# Nanobody substitutions at a β-sheet site on a YbjN domain protein

The site on this YbjN domain-containing protein from Oscillatoriophycideae posed a problem of mixed chemistry. Its β strands and adjoining loops placed nonpolar side chains among amides, acids and bases, so a nanobody (VHH) had to cover greasy surface while satisfying the polar groups around it. All structures and effects on binding reported here were computed, and none was measured.

Target sequence: MAEAFDRLTIGMTEKILGYVSSSYKEIGNRTYVFVIDDVKVLLVNNGSSLQFRANFNGDHSLSKANEWNETKRFTRCYVESDGSIVLEADYSFDGGFTIENLVNFLEIFKVSLQTFCSEVL

Starting nanobody: QVQLQESGGGLVQAGGSLRLSCAASGSTSGIIITDWDRQAPGKQRELVATILRRGITRYADSVKGRFTISRDNAKNTVYLQMNSLKPEDTAVYYCNALRARGVDDFKRYWGQGTQVTVSS

Backbone model:
Amino acid sequence: MAEAFDRLTIGMTEKILGYVSSSYKEIGNRTYVFVIDDVKVLLVNNGSSLQFRANFNGDHSLSKANEWNETKRFTRCYVESDGSIVLEADYSFDGGFTIENLVNFLEIFKVSLQTFCSEVL
Amino acid sequence: QVQLQESGGGLVQAGGSLRLSCAASGSTSGIIITDWDRQAPGKQRELVATILRRGITRYADSVKGRFTISRDNAKNTVYLQMNSLKPEDTAVYYCNALRARGVDDFKRYWGQGTQVTVSS
Repeated sequence: MAEAFDRLTIGMTEKILGYVSSSYKEIGNRTYVFVIDDVKVLLVNNGSSLQFRANFNGDHSLSKANEWNETKRFTRCYVESDGSIVLEADYSFDGGFTIENLVNFLEIFKVSLQTFCSEVL
Repeated sequence: QVQLQESGGGLVQAGGSLRLSCAASGSTSGIIITDWDRQAPGKQRELVATILRRGITRYADSVKGRFTISRDNAKNTVYLQMNSLKPEDTAVYYCNALRARGVDDFKRYWGQGTQVTVSS
């Protein structure tokens, strides 16, 4: 029976990141930067949820962002006021989680990021 | 570069109030999280309050109902209103901000801290 948790510790976070990234760095207050295929990704643990975020410079298309959101599951993207584009995904700790759940969540984000780089960027 | 300057600390009697300010300057448009942390002598630094770019706030259990974090975007300033202060709130309070912009390294910036002393 997989153990369920209601909070994500530093040790759990580093275990999960070690599975999918060769490098990561804690940058304070339960926040990490890690790398997927040479792309820096932010991990934010706000105590009740986990967010992954990747940012990309440029002057990106609103219509491509809308098409991504219309046709893809599990993530969202948006264009910021300076034209840069963001890919995000969130996981709520409400109701508990297992380490396997969070590894699967990270793997889904990794696949989504790879597709995002080929289709949107 | 982001620079953060705290102010508003001082000596106050238990039950009193203080408002801390954190003025941000430099490349502030990429800030997505601003936190207030505190560190009492001999203790580890702890997160007290968080405000996200879109205004969502979160608090440590020890300060819920007594402290309020808020932001004035026109002044690039985040506030911590501290009411019903207790001696255990005595600490150095640090403002810090997480900037996330483009493919540059994500970076957290820290102020130098402001002392809050609550006497019984």

Numbering is sequential along each chain, without an antibody scheme. Target residues are labelled as such, and all others belong to the binder. Each variant was built on and compared with the template, the best design up to that point.

In the starting model, I32 and I33 of CDR1 rested against target R53 and V44, respectively, while D35, D37, R45 and N96 hydrogen-bonded to target N29. CDR2 and CDR3 supplied the remaining contacts.

## 1. Positions 100, 101 and 103

A100→Q, R101→K and V103→K, all in CDR3: probably a worse binder. In the template, R101 formed salt bridges with target E80 and D82, while A100 and V103 only grazed the surface. The variant could not be placed reliably on the target, leaving no new contacts to explain the decline.

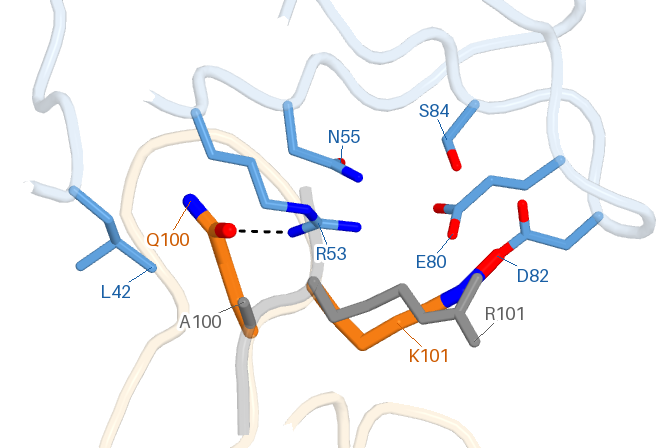
R101→K and A100→Q near target L42, R53, N55, E80 and D82, with old side chains in gray, new ones in orange and target residues in blue. The close-ups each come from a single predicted structure, whose polar contacts are dashed; the text follows the consensus of the predictions, so the two can differ.

## 2. Positions 100, 105 and 106

According to the prediction, A100→Q, D105→E and F106→R made the binder far worse at holding the target. D105 had no persistent partner, but F106 had lain against target V33, K40, V41, L42 and N55. No dependable complex emerged. Arginine may have suited this largely nonpolar patch with its lysine poorly, although its effect was not isolated.

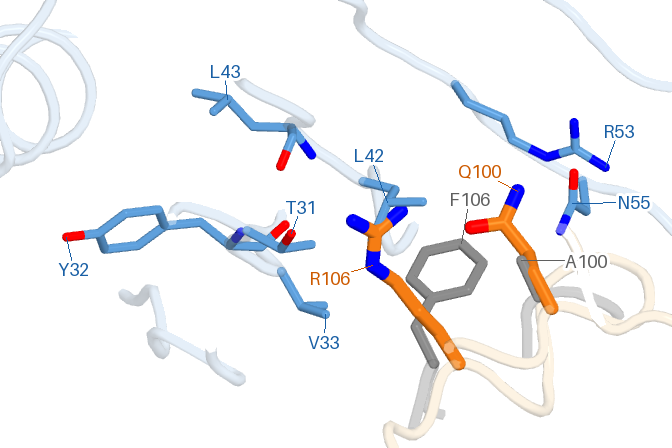
F106→R and A100→Q, superimposed on the template's pose, near target V33, L42, R53 and N55.

## 3. Positions 100 and 106

With A100→Q and F106→L in place, the binder was predicted to fall far short of the template. Glutamine added length and polarity beside target L42, R53 and N55, while leucine kept position 106 nonpolar. The binding geometry was uncertain, so contacts offered no explanation.

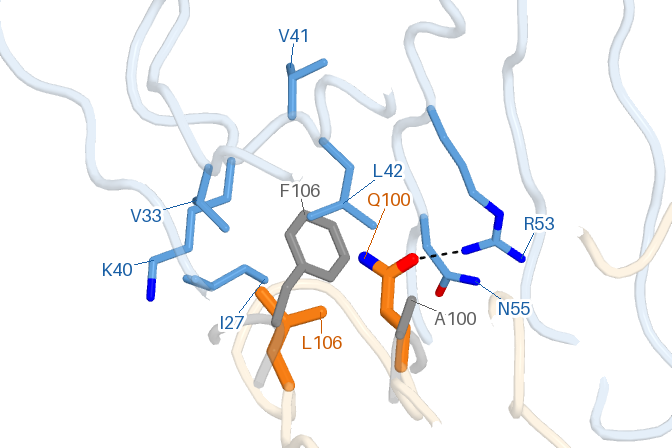
F106→L and A100→Q near target V33, K40, L42, R53 and N55.

## 4. Position 106

For the binder carrying F106→L alone, predicted association was disfavored relative to the template. Again the model did not settle on a position. Leucine was therefore unfavorable in this background even without Q100, although the cause was unclear.

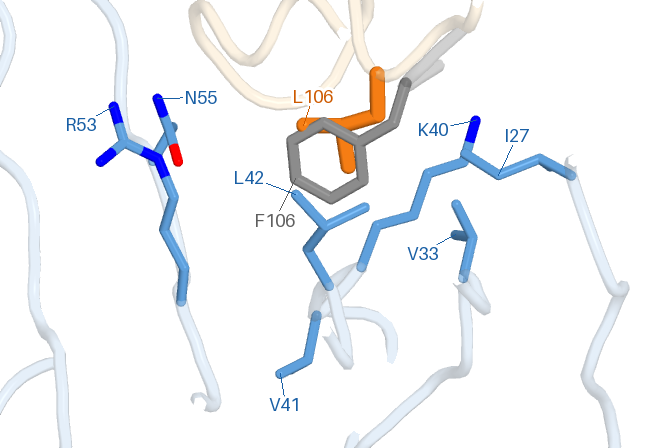
F106→L beside target V33, K40, V41 and L42.

## 5. Positions 98, 101 and 103

L98→V, R101→K and V103→K: probably a better binder. Where L98 had contacted target T31 and L42, V98 sat against target I27 and L42. K101 kept the salt bridges to target E80 and D82 and added a hydrogen bond to target S84, while K103 only brushed target K40. Framework L47 gained contact with target N29, and F106 lost target N55.

Variant 1 had contained both lysines, so the opposite outcomes pointed to V98, the absence of Q100, or both. The shorter valine may have seated the loop better. This variant became the template.

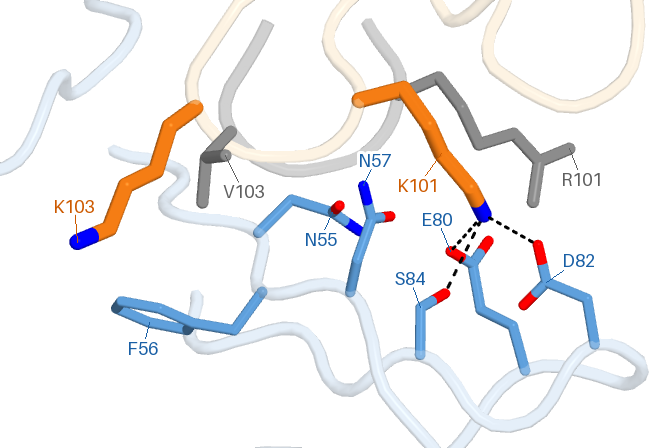
R101→K and V103→K near target N55, F56, N57, E80, D82 and S84.

## 6. Positions 58 and 98

According to the prediction, R58→N and V98→R greatly weakened the binder's hold. R58 in CDR2 had rested on target N46, and V98 on target I27 and L42. The variant had no trustworthy placement. Burying a charge against those aliphatic residues was a plausible cost, but could not be separated from shortening residue 58.

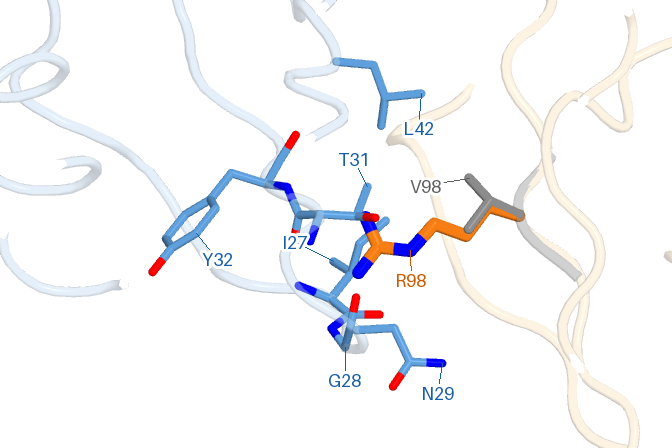
V98→R, superimposed on the template's pose, near target I27, T31 and L42.

## 7. Positions 58 and 108

With R58→Y and R108→K in place, the binder underperformed the template by a wide margin in the prediction. Y58 maintained contact with target N46. R108 in CDR3 had hydrogen-bonded to target T31 and the backbone of target I27 and G28. K108 kept the T31 bond but switched to the backbone of target N29, near the like charge of target R30. K101 also lost its links to target E80 and S84. Lysine possibly could not reproduce arginine's spread of hydrogen bonds, though Y58 may have contributed.

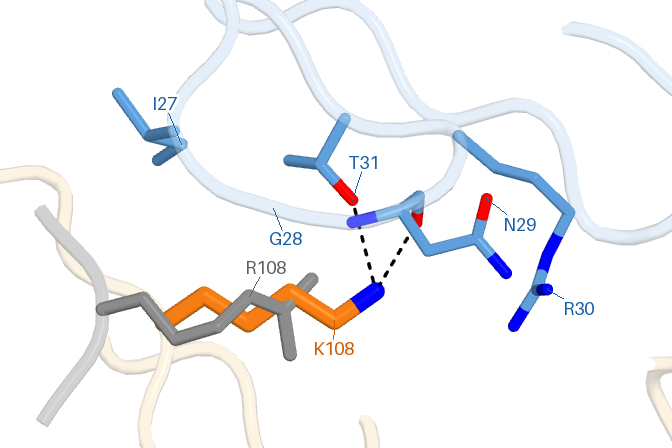
R108→K beside target I27, G28, N29, R30 and T31.

## 8. Positions 98, 100 and 103

For the binder carrying V98→L, A100→W and K103→D, computed association was strongly disfavored relative to the template. Positions 98 and 100, both adjacent to target L42, grew larger, and the charge near target K40 was reversed. Crowding was conceivable, but the complex was too uncertain to show it.

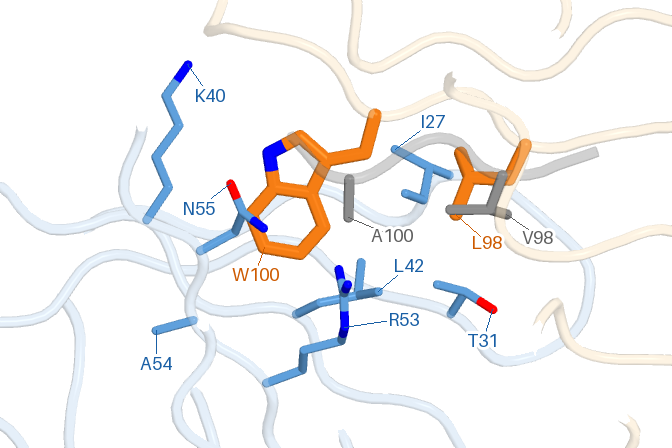
A100→W and V98→L near target I27, L42, R53 and N55.

## 9. Position 106

F106→A: probably a neutral change. The ring's contacts with target V33, K40, V41 and L42 gave way to light contact with target I27, V33 and L42. Meanwhile, D105 gained a salt bridge to target K40, which may have offset the loss. The aromatic ring appeared dispensable in this background, but the template was kept.

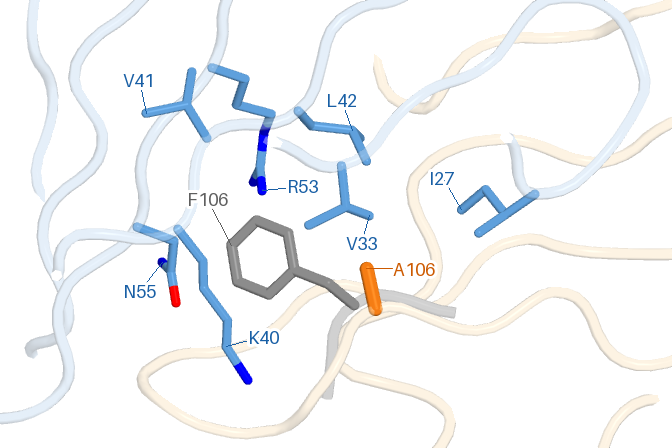
F106→A near target I27, V33, K40, V41 and L42.

## 10. Position 53

According to the prediction, R53→H in CDR2 made the binder better at holding the target. The arginine had formed a salt bridge with target E80 but also lay close to target R53. Histidine made only glancing contact with target R53, Y78 and E88. Relief of charge repulsion by a smaller, mostly neutral side chain probably outweighed the lost salt bridge. H53 was carried forward.

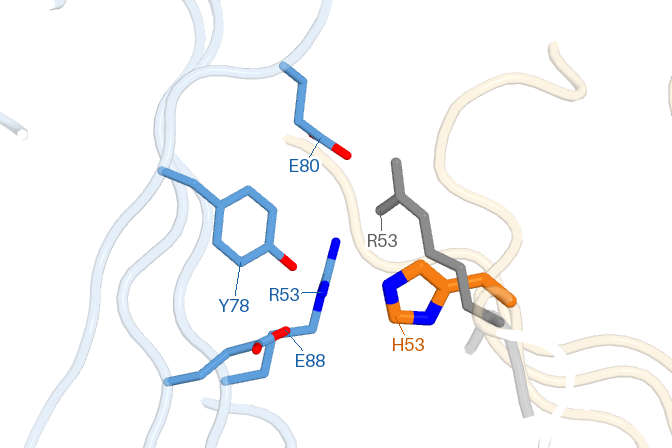
R53→H facing target R53, Y78, E80 and E88.

## 11. Position 104

With D104→E in place, the binder was predicted to roughly match the template. Both acids only skimmed target K40, so lengthening this CDR3 side chain produced no salt bridge. The backbone of K103 gained a hydrogen bond to target K40 without evident benefit, and D104 was retained.

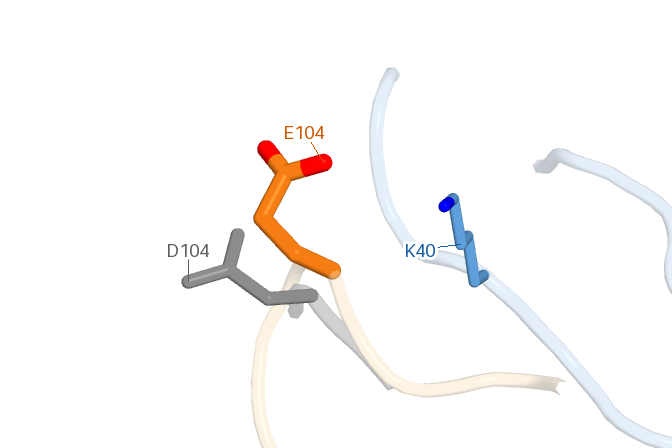
D104→E beside target K40.

## 12. Positions 106 and 108

For the binder carrying F106→V and R108→E, modelled association was heavily disfavored, and no credible arrangement was found. Since alanine had been tolerated at 106, suspicion fell more on glutamate, which could not donate the hydrogen bonds R108 had made around target I27, G28 and T31. Neither substitution was tested alone.

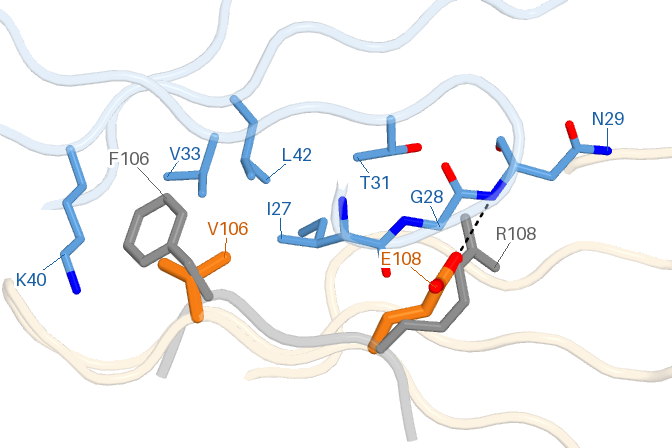
F106→V and R108→E near target I27, G28, T31, V33 and L42.

## 13. Position 101

K101→R: probably a worse binder. Arginine preserved the salt bridges to target E80 and D82 and the hydrogen bond to target S84. Elsewhere, N96 bonded to target N29 and the K103 backbone to target K40, while R58 lost its hold on target G47 and the backbone of target N46. Local contacts did not explain the preference for lysine, although the bulkier arginine may have shifted the binder.

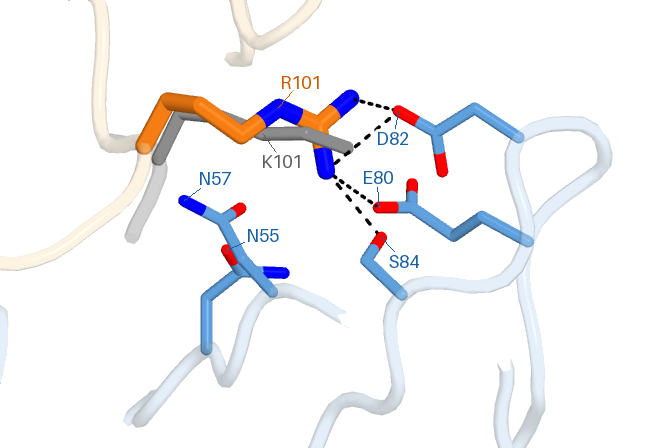
K101→R near target E80, D82 and S84.

## 14. Positions 54, 58 and 102

According to the prediction, R54→F, R58→H and G102→K left the binder much less able to hold the target. In the template, R54 of CDR2 lay near the like-charged target R76, R58 hydrogen-bonded to target S48 and the backbone of target N46, and the G102 backbone bonded to target N55. The variant's orientation was unresolved. Losing arginine's reach or glycine's flexibility could each have mattered.

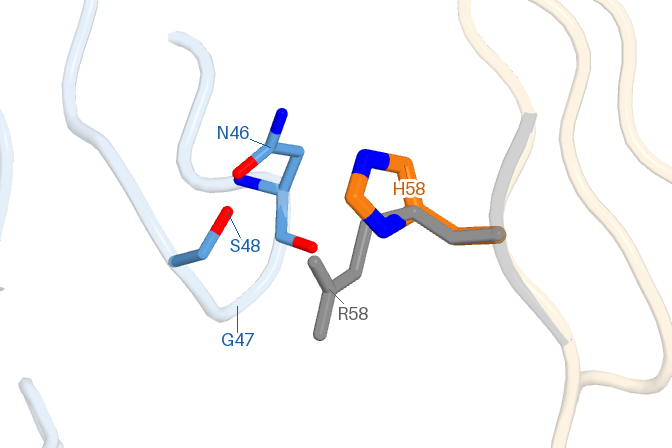
R58→H, superimposed on the template's pose, beside target N46, G47 and S48.

## 15. Position 108

With R108→L in place, the binder was expected to perform far below the template, and it adopted no well-defined position. Leucine could not donate side-chain hydrogen bonds to target T31 or the backbone of target I27 and G28. This single substitution supported R108 as an anchor, consistent with variants 7 and 12.

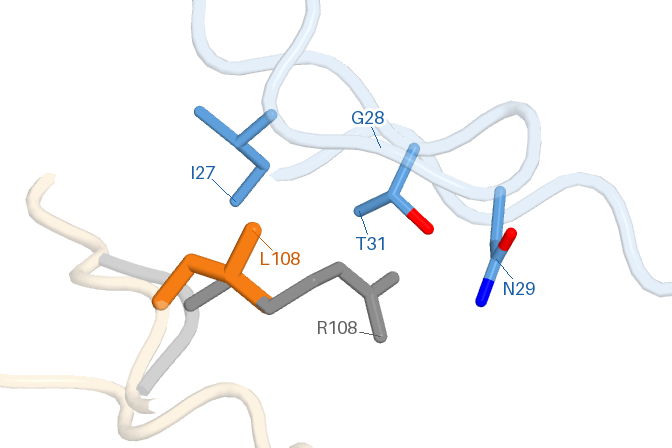
R108→L, superimposed on the template's pose, near target I27, G28, N29 and T31.

## 16. Positions 100 and 106

For the binder carrying A100→Q and F106→L, predicted association was strongly favored over the template. Where alanine had scarcely reached the surface, Q100 lay along target R53, A54 and N55 and hydrogen-bonded to both backbone and side chain of target R53. L106 kept phenylalanine's contacts with target V33, K40, V41 and L42. K103 gained contact with target V39 and formed backbone-to-backbone hydrogen bonds with target K40 and N55. The losses were R58's contact with target G47 and K101's salt bridge to target E80.

The new bonds suggested that CDR3 had settled more closely against the strands. The same pair had fared far worse in variant 3, before H53, V98, K101 and K103 were present, so its predicted benefit depended on the background. Both substitutions entered the template.

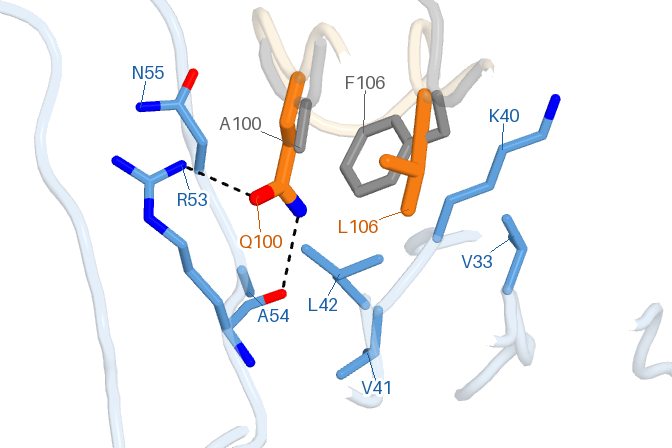
F106→L and A100→Q against target V33, K40, L42, R53, A54 and N55.

## 17. Positions 53, 100 and 103

H53→W, Q100→Y and K103→D: probably a worse binder. W53 replaced histidine's light contact with packing against target V44, Q51, R53 and E88, and hydrogen-bonded to target E88. Y100 traded the bonds to target R53 for bonds to the backbone of target K40 and N55. D103, however, lost lysine's contacts with target V39 and F56 and its backbone pairing, while V98 lost target L42 and L106 lost target V41. The added aromatic surface apparently did not compensate for a less well seated CDR3.

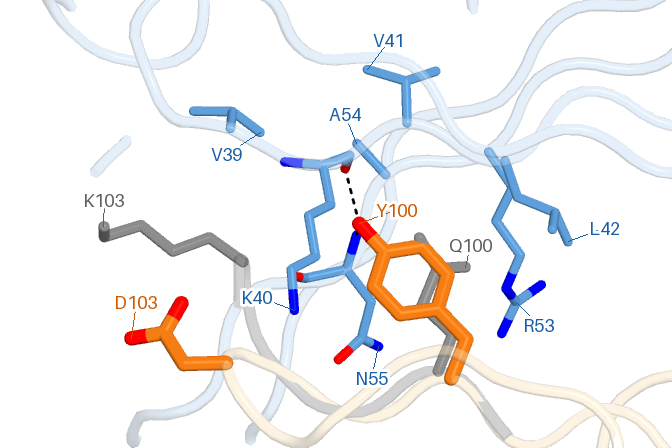
Q100→Y and K103→D near target V39, K40, L42, R53 and N55.

## 18. Positions 54 and 102

According to the prediction, R54→K and G102→Y made the binder far worse at holding the target. Despite lying near target R53 and R76, R54 had formed a salt bridge with target E88 and a hydrogen bond with target Y78, whereas K54 merely rested against Y78. Y102 kept the backbone bond to target N55, added one to target N57 and covered target N55, F56 and N57. However, Q100 lost target A54, and K103 lost target V39 and its pairing with target K40. Either the lost polar contacts or displacement of the loop could have been responsible.

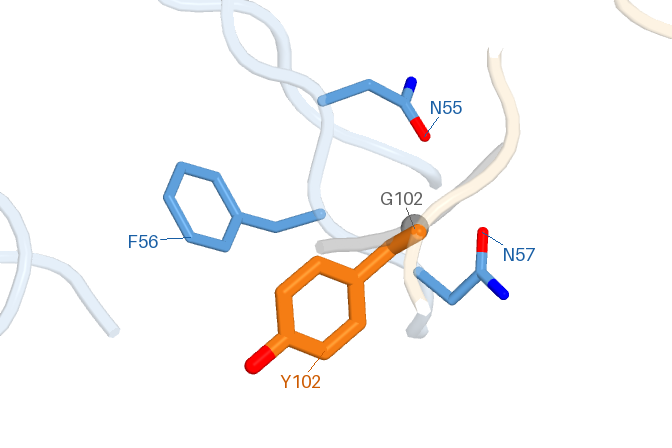
G102→Y beside target N55, F56 and N57.

## The resulting design

Variant 16 was the best overall, with a confidently modelled interface and far better predicted binding than the start. It carried R53→H, L98→V, A100→Q, R101→K, V103→K and F106→L.

Final sequence: QVQLQESGGGLVQAGGSLRLSCAASGSTSGIIITDWDRQAPGKQRELVATILHRGITRYADSVKGRFTISRDNAKNTVYLQMNSLKPEDTAVYYCNAVRQKGKDDLKRYWGQGTQVTVSS

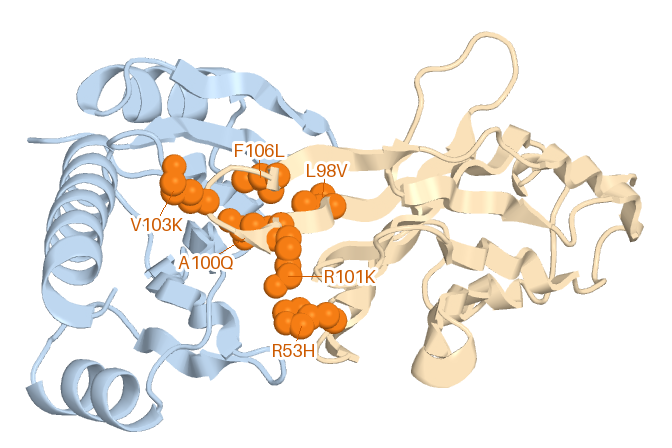
The whole final complex, with the target in pale blue, the binder in pale orange and side chains differing from the start as orange spheres.

## What the predictions favored at this site

CDR3 carried most of the modelled interface. The clearest preference was for arginine at 108, donating hydrogen bonds around target I27, G28 and T31. Lysine was favored over arginine at 101, beside target D82. The best combination also placed compact aliphatic residues at 98 and 106 around target L42, glutamine at 100 along target R53 to N55, and G102 and K103 where their backbones could bond to the strands. Q100 and L106 were favored together only after the earlier substitutions.

Outside CDR3, the predictions favored histidine over arginine at 53, opposite target R53. The best design retained R54 against target Y78 and E88, R58 against target N46, the CDR1 isoleucines, and D35 and D37, which joined N96 in bonding to target N29.

The predictions argued most directly against replacing R108. On the weaker evidence of combined substitutions, they also disfavored arginine at 98 or 106, aromatic bulk at 100 or 102, aspartate at 103, and replacing R54 or R58.